A tryptophan on a loop of the target, an XkdX family protein from Bacillus, lies at the heart of an aromatic-rich site, where both chains of the starting antibody Fv close around it. All structures and binding changes described here are computed predictions, not measurements.

Target sequence: MKKLNFWVYALFYKWASTEMVKQAMGYNDCSAEDLAEGVAAHYITPEEFQEITGETYENYKNVMS

Starting design: VH: EVQLVESGGGLVQPGGSLRLSCAASGFTLGNYWMNWVRQAPGKGLEWVGFIRSKRFNDTTEYSTSVKGRFTISRDNSKNTLYLQMNSLRAEDTAVYYCARISDHIGLEFWGQGTLVTVSS VL: DIQMTQSPSSLSASVGDRVTITCRASSSVIYIHWYQQKPGKAPKLLIYDTSSLESGVPSRFSGSGSGTDYTLTISSLQPEDFATYYCQQVQDRPPTFGQGTKLEIK

Predicted structure:
């Protein structure tokens, strides 16, 4: 299994909120790709992905193909 | 190499105060969430608290057993983590470890520990 | 708080034995971590997320389980494996450790 970004784990274990992950993205400590990997691994819900990034997981995945 | 070295432990009377240090090398301390964990002699491990990274304003959380008495802080210019312990009790007697939170929220890197003994 | 209870509390075994240590959570968790601690040393992370080996950990160590019941297995015990083992949950704060299982030479 590919190693996931810290913020994916922190969100999954509720050590971080979605708001904290948005802040982390603003610092370039976490990317939309990192979060999409988290969705694929079932650590992040598609709803959480959209809340954090502003776009749906399905749209993000299709554009990156 | 990531290294953590605790210091400042010793003998202190009940009600006293002590400050522990955790010197970090091989990484920038301010970029990581850091834990303190303690182990009473012959006993298991107990989480004390953690401090978030500098970008999250060094916010802290504590176990109920130490909240209000212990304070975690860091000096990013010295790459050093601190544990200020006040109103010490006999049950605070333990080896104290600092540990870096890894990506999977486990504790991958630990210091060697420093012993605090609270006894009259 | 989620309480982690390990069994057995202590165990005597010989080099070459297969050893199994269990960890039970007081309520369901998704993953746990395992640590090894030798006398006078800090704990060392062995297994994260129930079954993933930390870098440098020998393949004779394995972990399994789900929900409330988890196991650590050493397939063929070596002299350097005599230590105390702790499980940990990090799902709920405070993160909690099991009370430990001391593995001794027979």
């Amino acid at each position: 299994m590919k190693k996931l970004n810290f913020w994916v784990y922190a969100l999954f274990y509720k050590w971080a909120s979605t708001e904290m992950v948005k802040q982390a993205m603003g610092y370039n400590d976490c990317s939309a790709e990192d979060l999409a990997e988290g969705v694929a691994a079932h650590y992040i819900t598609p709803e959480e992905f959209q809340e954090i990034t502003g776009e749906t997981y399905e749209n993000y995945k299709n554009v990156m193909s | 190499e990531v290294q953590l070295v605790e210091s400042g432990g010793g003998l202190v009377q009940p009600g006293g105060s002590l400050r522990l240090s955790c010197a970090a090398s091989g990484f920038t301390l301010g970029n990581y969430w850091m834990n303190w964990v303690r182990q009473a002699p012959g006993k298991g491990l107990e989480w004390v608290g953690f401090i978030r990274s500098k970008r999250f304003n060094d916010t802290t959380e504590y176990s109920t057993s130490v909240k209000g008495r212990f304070t975690i802080s860091r000096d990013n210019s010295k790459n050093t983590l601190y544990l200020q312990m006040n109103s010490l009790r006999a049950e605070d007697t333990a080896v104290y470890y600092c540990a870096r939170i890894s990506d999977h929220i486990g504790l991958e890197f630990w210091g060697q520990g420093t012993l605090v003994t609270v006894s009259s | 708080d989620i309480q982690m209870t390990q069994s057995p509390s202590s165990l005597s075994a010989s080099v070459g034995d297969r050893v199994t240590i269990t960890c039970r959570a007081s309520s369901s968790v998704i993953y746990i971590h395992w640590y090894q601690q030798k006398p006078g040393k800090a704990p060392k992370l062995l297994i994260y997320d129930t079954s993933s080996l930390e870098s440098g950990v020998p393949s004779r160590f394995s972990g399994s389980g789900s929900g409330t019941d988890y196991t650590l297995t050493i397939s063929s015990l070596q002299p350097e494996d005599f230590a105390t083992y702790y499980c940990q949950q990090v799902q709920d704060r405070p993160p909690t450790f099991g009370q430990g299982t001391k593995l001794e030479i027979k």

Binder residues carry the prefix H: (heavy chain) or L: (light chain), target residues have no prefix, and numbering is sequential along each chain. The central tryptophan is Trp15. Each step mutates the baseline, the best design up to that point.

## Step 1: H:101

Assuming the binder acquires H:Ile101→Phe, the complex is predicted to be much more stable. Both side chains rest against Trp15 from CDR-H3, so the gain probably reflects a better fit to the same partner, with a flat ring offering the indole more surface than a branched chain does. The mutation enters the baseline.

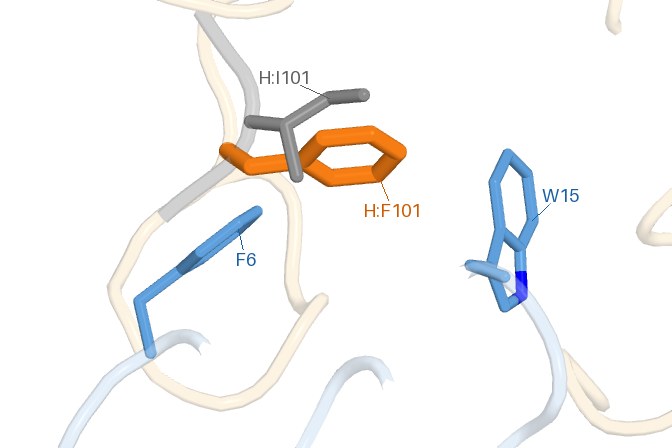
H:Ile101→Phe beside Phe6 and Trp15, with the old side chain gray, the new one orange and target residues blue. These views use one predicted model apiece and draw its polar contacts as dashes; the discussion ignores those that don't recur across predictions.

## Step 2: H:50, H:103 and L:49

With H:Phe50→Val, H:Asp103→Ala and L:Asp49→Val in place, predicted binding is far weaker than for the baseline. H:Val50 still reaches Trp15, but H:Ala103 only grazes Phe6, against which the aspartate packed. In CDR-L2, L:Val49 trades hydrogen bonds to Tyr13 and Tyr43 for contact with Met1. Lost polar pairing and reduced bulk may both contribute.

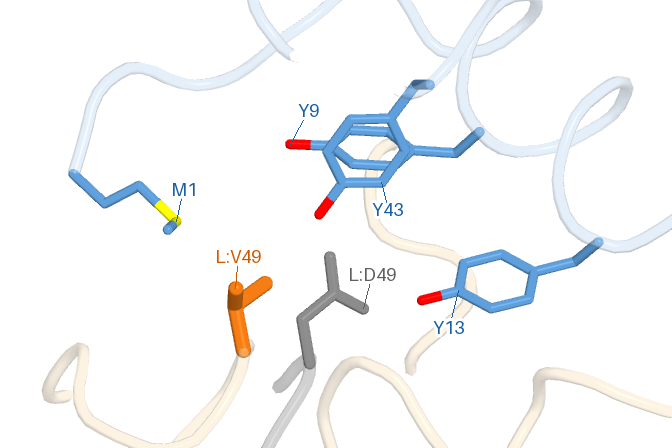
L:Asp49→Val with Met1, Tyr9, Tyr13 and Tyr43.

## Step 3: L:31

Relative to the baseline, L:Tyr31→Trp greatly weakens the modelled association. This CDR-L1 position keeps Phe12, Tyr13 and Tyr43 as partners and adds a hydrogen bond to Tyr43. However, L:Asp49 loses its own bond to Tyr43, and H:Trp33 parts from Met20. The larger ring may disturb its neighbours' arrangement.

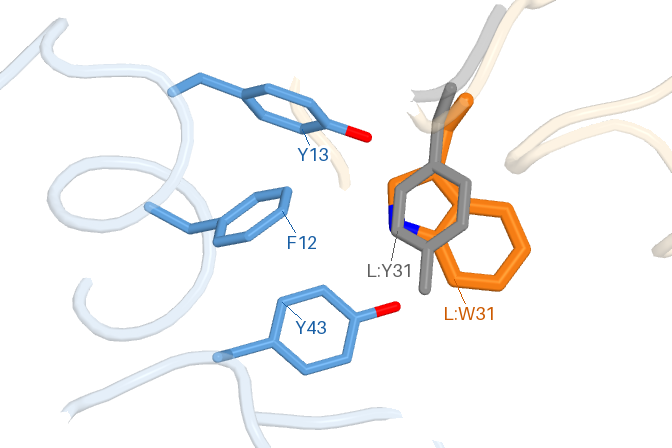
L:Tyr31→Trp among Phe12, Tyr13 and Tyr43.

## Step 4: H:29, H:101 and H:105

Following H:Leu29→Phe, H:Phe101→Val and H:Ile105→Pro, the complex is expected to be far less stable. The variant cannot be placed reliably, so its contacts are unknown. In the baseline, H:Phe101 meets Trp15, while H:Ile105 nestles among Phe6, Tyr9, Ala10, Tyr13 and Trp15. Shrinking these side chains and constraining CDR-H3 with proline plausibly disrupts this hydrophobic core.

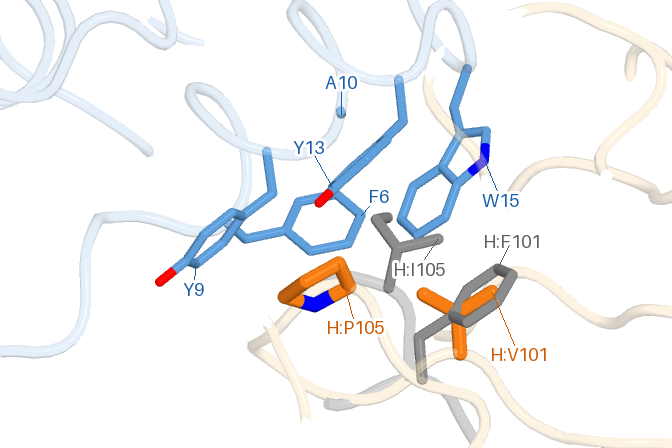
H:Ile105→Pro and H:Phe101→Val with Phe6, Tyr9, Ala10, Tyr13 and Trp15.

## Step 5: L:49, L:52 and L:90

Carrying L:Asp49→Glu, L:Ser52→Arg and L:Val90→Ala, the binder is predicted to bind much worse than the baseline. The longer glutamate hydrogen-bonds to Tyr9 instead of Tyr13 and Tyr43, and L:Ala90 in CDR-L3 lacks the valine's backbone hydrogen bond to Trp15. New interactions, including a bond from L:Arg52 to the Met1 backbone, apparently fail to compensate.

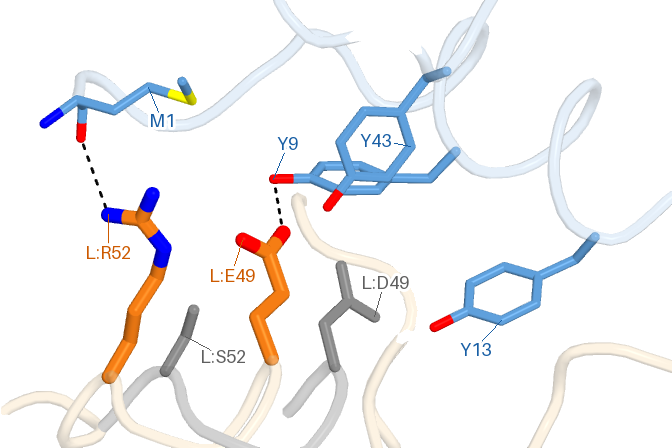
L:Asp49→Glu and L:Ser52→Arg with Met1, Tyr9, Tyr13 and Tyr43.

## Step 6: H:52, H:103 and L:54

If the binder acquires H:Arg52→Phe, H:Asp103→Ile and L:Glu54→Tyr, the computed complex is much less stable. The original residues lie against Met20, against Phe6 and just within reach of Lys3, respectively. Each mutation replaces a charge with a more hydrophobic group, but no dependable structure emerges to explain the loss.

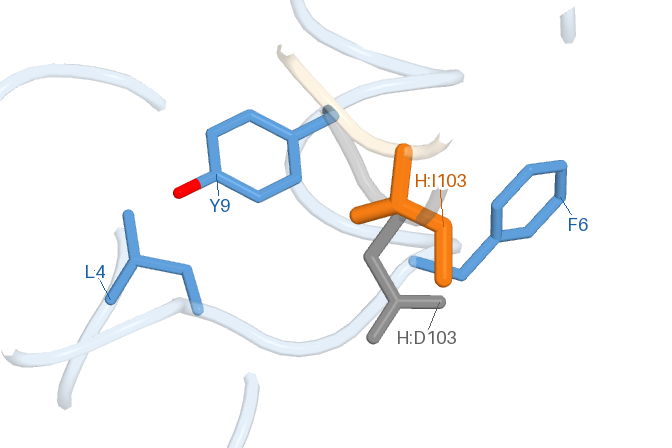
H:Asp103→Ile near Leu4, Phe6 and Tyr9.

## Step 7: H:103

With H:Asp103→Tyr in place, predicted binding is stronger than for the baseline. The tyrosine keeps the aspartate's contact with Phe6 and extends to Lys3 and Tyr9. Its ring probably suits this patch of aromatic side chains and lysine methylenes. The mutation joins H:Phe101 in the baseline.

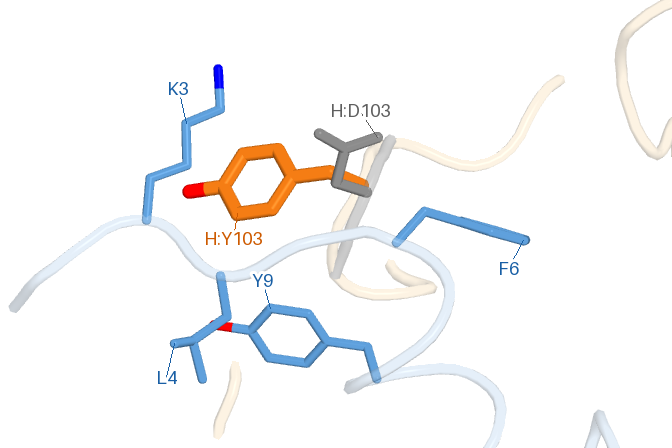
H:Asp103→Tyr with Lys3, Leu4, Phe6 and Tyr9.

## Step 8: L:31

Relative to the baseline, L:Tyr31→Ile sharply weakens the predicted association. Isoleucine retains Tyr13 but loses Phe12 and Tyr43, while L:Asp49 gains a hydrogen bond to Tyr9. Together with step 3, this suggests that tyrosine matches the available space, with isoleucine too short and tryptophan too bulky.

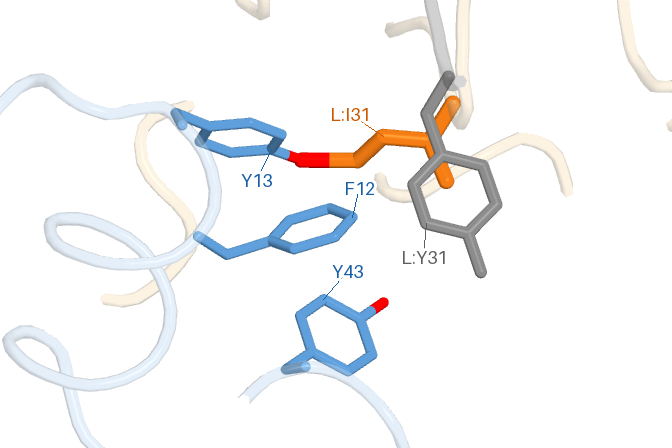
L:Tyr31→Ile beside Phe12, Tyr13 and Tyr43.

## Step 9: H:105, L:30 and L:31

Following H:Ile105→Thr, L:Ile30→Lys and L:Tyr31→Trp, the modelled complex is far less stable. The smaller, polar H:Thr105 no longer touches Ala10. L:Lys30 leaves Phe12 for Tyr43 and the Ala41 backbone, and L:Trp31 holds Tyr43 but gives up Phe12 and Tyr13. The tryptophan, unfavorable alone in step 3, is a likely contributor, while the other effects cannot be separated.

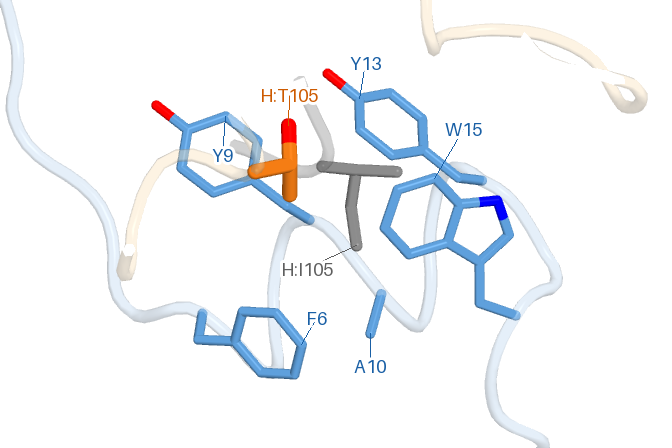
H:Ile105→Thr among Phe6, Tyr9, Ala10, Tyr13 and Trp15.

## Step 10: H:29, H:32 and L:30

Carrying H:Leu29→Phe, H:Tyr32→Ala and L:Ile30→Lys, the binder is expected to bind better than the baseline. Neither CDR-H1 position makes lasting contact with the target before or after, L:Lys30 leans on Phe12 as isoleucine did, and H:Trp33 loses Met20. These contacts do not explain the gain, and no single mutation can be credited. All three are carried forward.

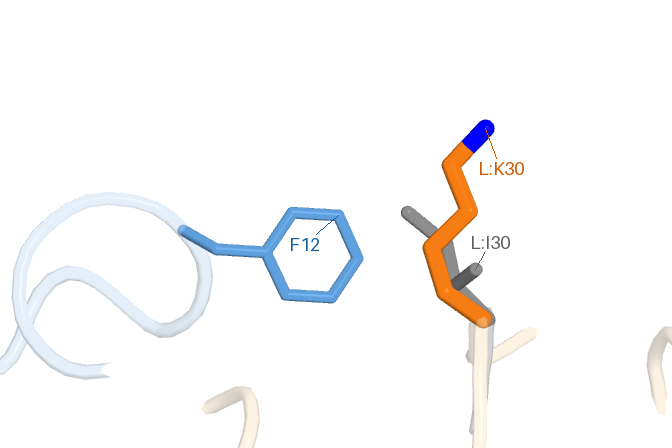
L:Ile30→Lys next to Phe12.

## Step 11: L:49

Assuming the binder acquires L:Asp49→Ile, the complex is predicted to be much less stable. The isoleucine side chain cannot hydrogen-bond to Tyr13 or Tyr43 and settles against Tyr9. Meanwhile, H:His104 loses Tyr9 and L:Tyr31 loses Phe12. In line with steps 2 and 5, this position appears to need a short carboxylate to pair with the tyrosine hydroxyls.

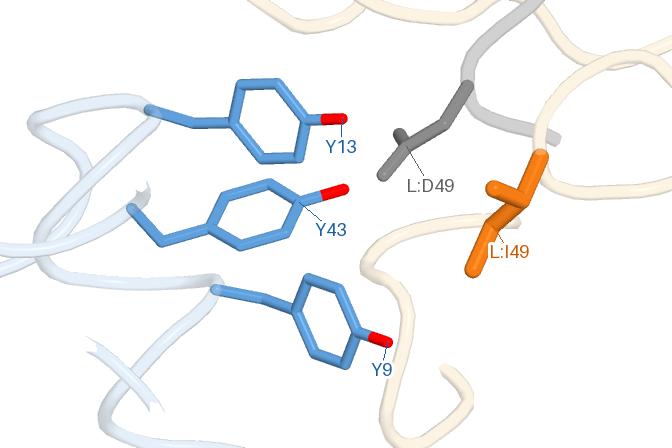
L:Asp49→Ile with Tyr9, Tyr13 and Tyr43.

## Step 12: H:103

With H:Tyr103→Asp in place, computed binding is about the same as for the baseline. The reversion keeps Phe6 but drops Lys3 and Tyr9, so those added contacts seem dispensable here. The benefit in step 7 may depend on the surrounding sequence, which has since changed. The baseline retains tyrosine.

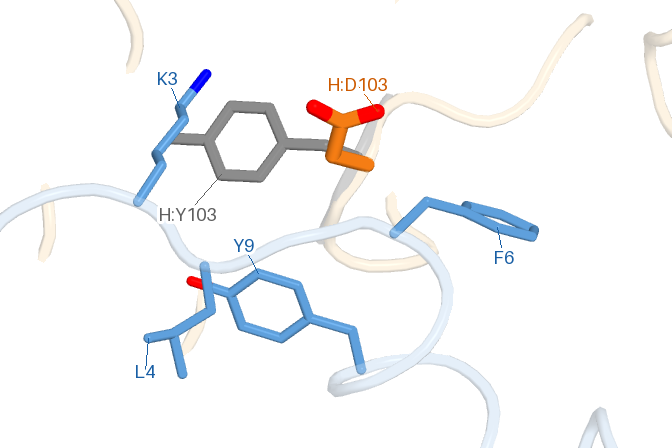
H:Tyr103→Asp near Lys3, Leu4, Phe6 and Tyr9.

## Step 13: H:50, H:55 and L:52

Relative to the baseline, H:Phe50→Trp, H:Arg55→Tyr and L:Ser52→Glu greatly weaken the predicted association. The variant's placement is uncertain, leaving only the old contacts as a guide. In CDR-H2, H:Arg55 lies along Tyr27 and forms a salt bridge with Asp29 that tyrosine cannot reproduce, and a larger ring at H:50 might crowd Trp15. L:Ser52 has no consistent target partner.

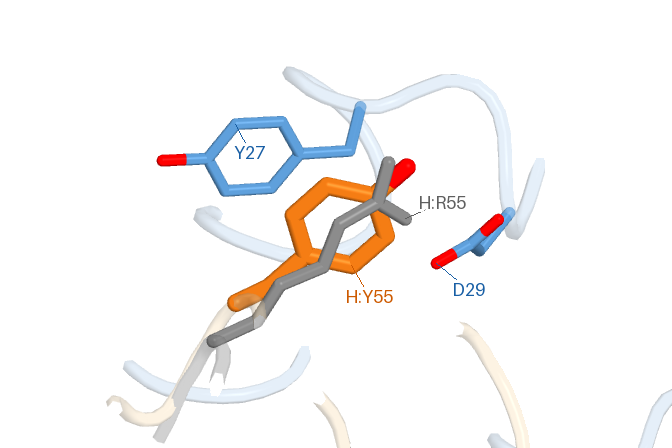
H:Arg55→Tyr beside Tyr27 and Asp29.

## Step 14: H:102, H:103 and L:31

Following H:Ser102→Pro, H:Tyr103→Ser and L:Tyr31→Ile, the complex is expected to be far less stable. No trustworthy binding geometry results. The isoleucine is already costly alone in step 8. Serine also removes the ring facing Lys3, Phe6 and Tyr9, and proline may distort CDR-H3 where it brushes Phe6.

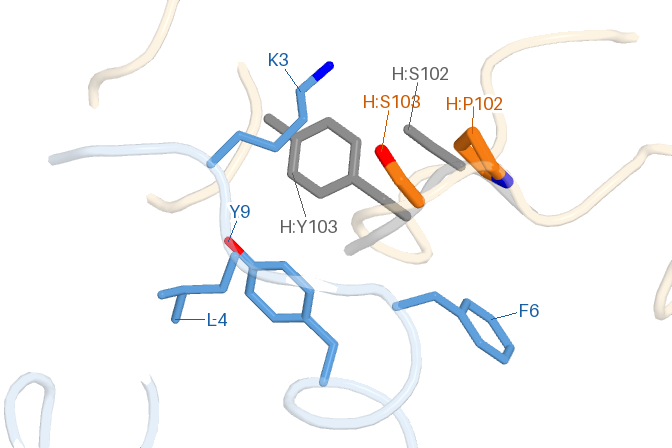
H:Tyr103→Ser and H:Ser102→Pro with Lys3, Leu4, Phe6 and Tyr9.

## Step 15: L:30, L:49 and L:93

Carrying L:Lys30→Phe, L:Asp49→Ile and L:Arg93→Gln, the binder is predicted to bind much worse than the baseline. Its new contacts cannot be assigned with confidence. Losing the aspartate could suffice, given step 11. The other mutations alter the residue facing Phe12 and remove an arginine that flanks Trp15 and hydrogen-bonds to the Lys14 backbone.

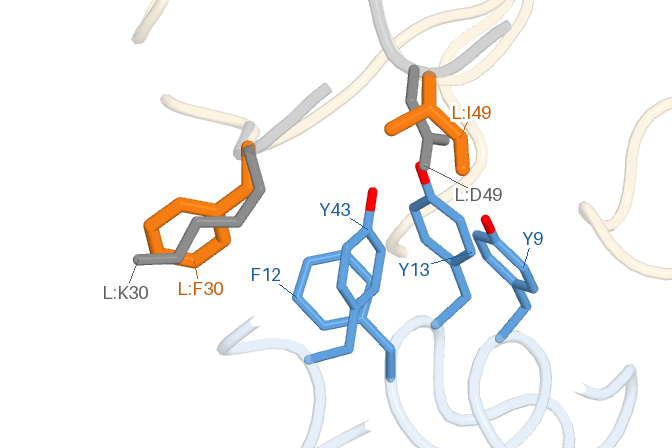
L:Asp49→Ile and L:Lys30→Phe, laid onto the earlier design's pose, with Tyr9, Phe12, Tyr13 and Tyr43.

## Step 16: H:103

If the binder acquires H:Tyr103→Trp, the modelled complex is less stable. Tryptophan reaches Lys3 and Tyr9 but loses Phe6, and L:Asp49 no longer packs against Tyr43. Since both tyrosine and aspartate maintain the Phe6 contact, it may matter more here than ring size. The baseline is unchanged.

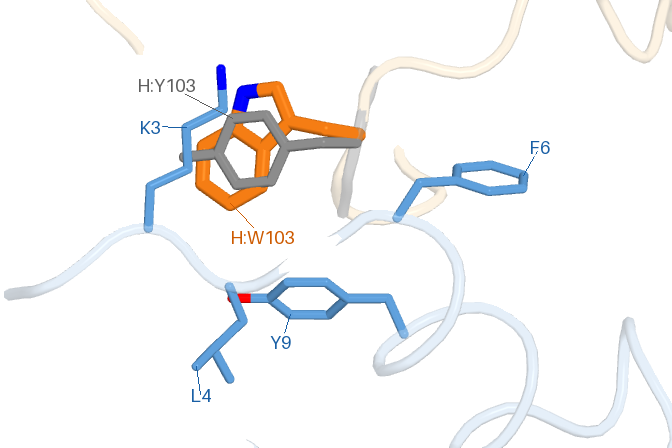
H:Tyr103→Trp with Lys3, Leu4, Phe6 and Tyr9.

## The resulting design

The best design is the baseline from step 10, which carries H:Leu29→Phe, H:Tyr32→Ala, H:Ile101→Phe, H:Asp103→Tyr and L:Ile30→Lys. It is predicted to bind far better than the starting design, through a confidently modelled interface.

Final design: VH: EVQLVESGGGLVQPGGSLRLSCAASGFTFGNAWMNWVRQAPGKGLEWVGFIRSKRFNDTTEYSTSVKGRFTISRDNSKNTLYLQMNSLRAEDTAVYYCARFSYHIGLEFWGQGTLVTVSS VL: DIQMTQSPSSLSASVGDRVTITCRASSSVKYIHWYQQKPGKAPKLLIYDTSSLESGVPSRFSGSGSGTDYTLTISSLQPEDFATYYCQQVQDRPPTFGQGTKLEIK

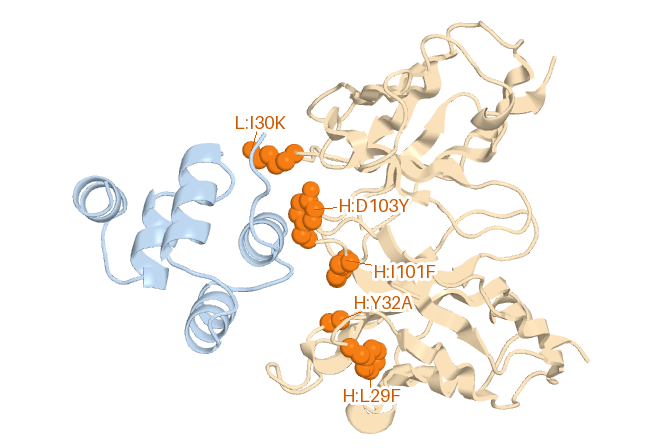
The whole final complex, with the target pale blue, the binder pale orange and side chains that differ from the start as orange spheres.

## What the target wants

The predictions favor a hydrophobic enclosure around Trp15, with phenylalanine at H:101 giving the clearest gain. H:Trp33, H:Trp47, H:Phe50, L:Arg93 and L:Pro95 line this enclosure, L:Val90 adds a backbone hydrogen bond, and H:Ile105 links it to the helix bearing Phe6 and Tyr13. Further along, H:Phe56 covers Trp7 and Met20, and H:Arg55 pairs with Asp29. These supporting roles are inferred from contacts, as none is tested alone.

Around Phe12, Tyr13 and Tyr43, the predictions favor tyrosine at L:31 for packing and aspartate at L:49 for hydrogen bonding. H:103 is more permissive, accepting tyrosine or, in the final sequence, aspartate, both of which touch Phe6. The predictions argue against tryptophan at H:103, tryptophan or isoleucine at L:31, and a hydrophobic residue at L:49. Glutamate at L:49, proline in CDR-H3 and removal of the interface arginines also look risky, although that evidence comes only from combined mutations.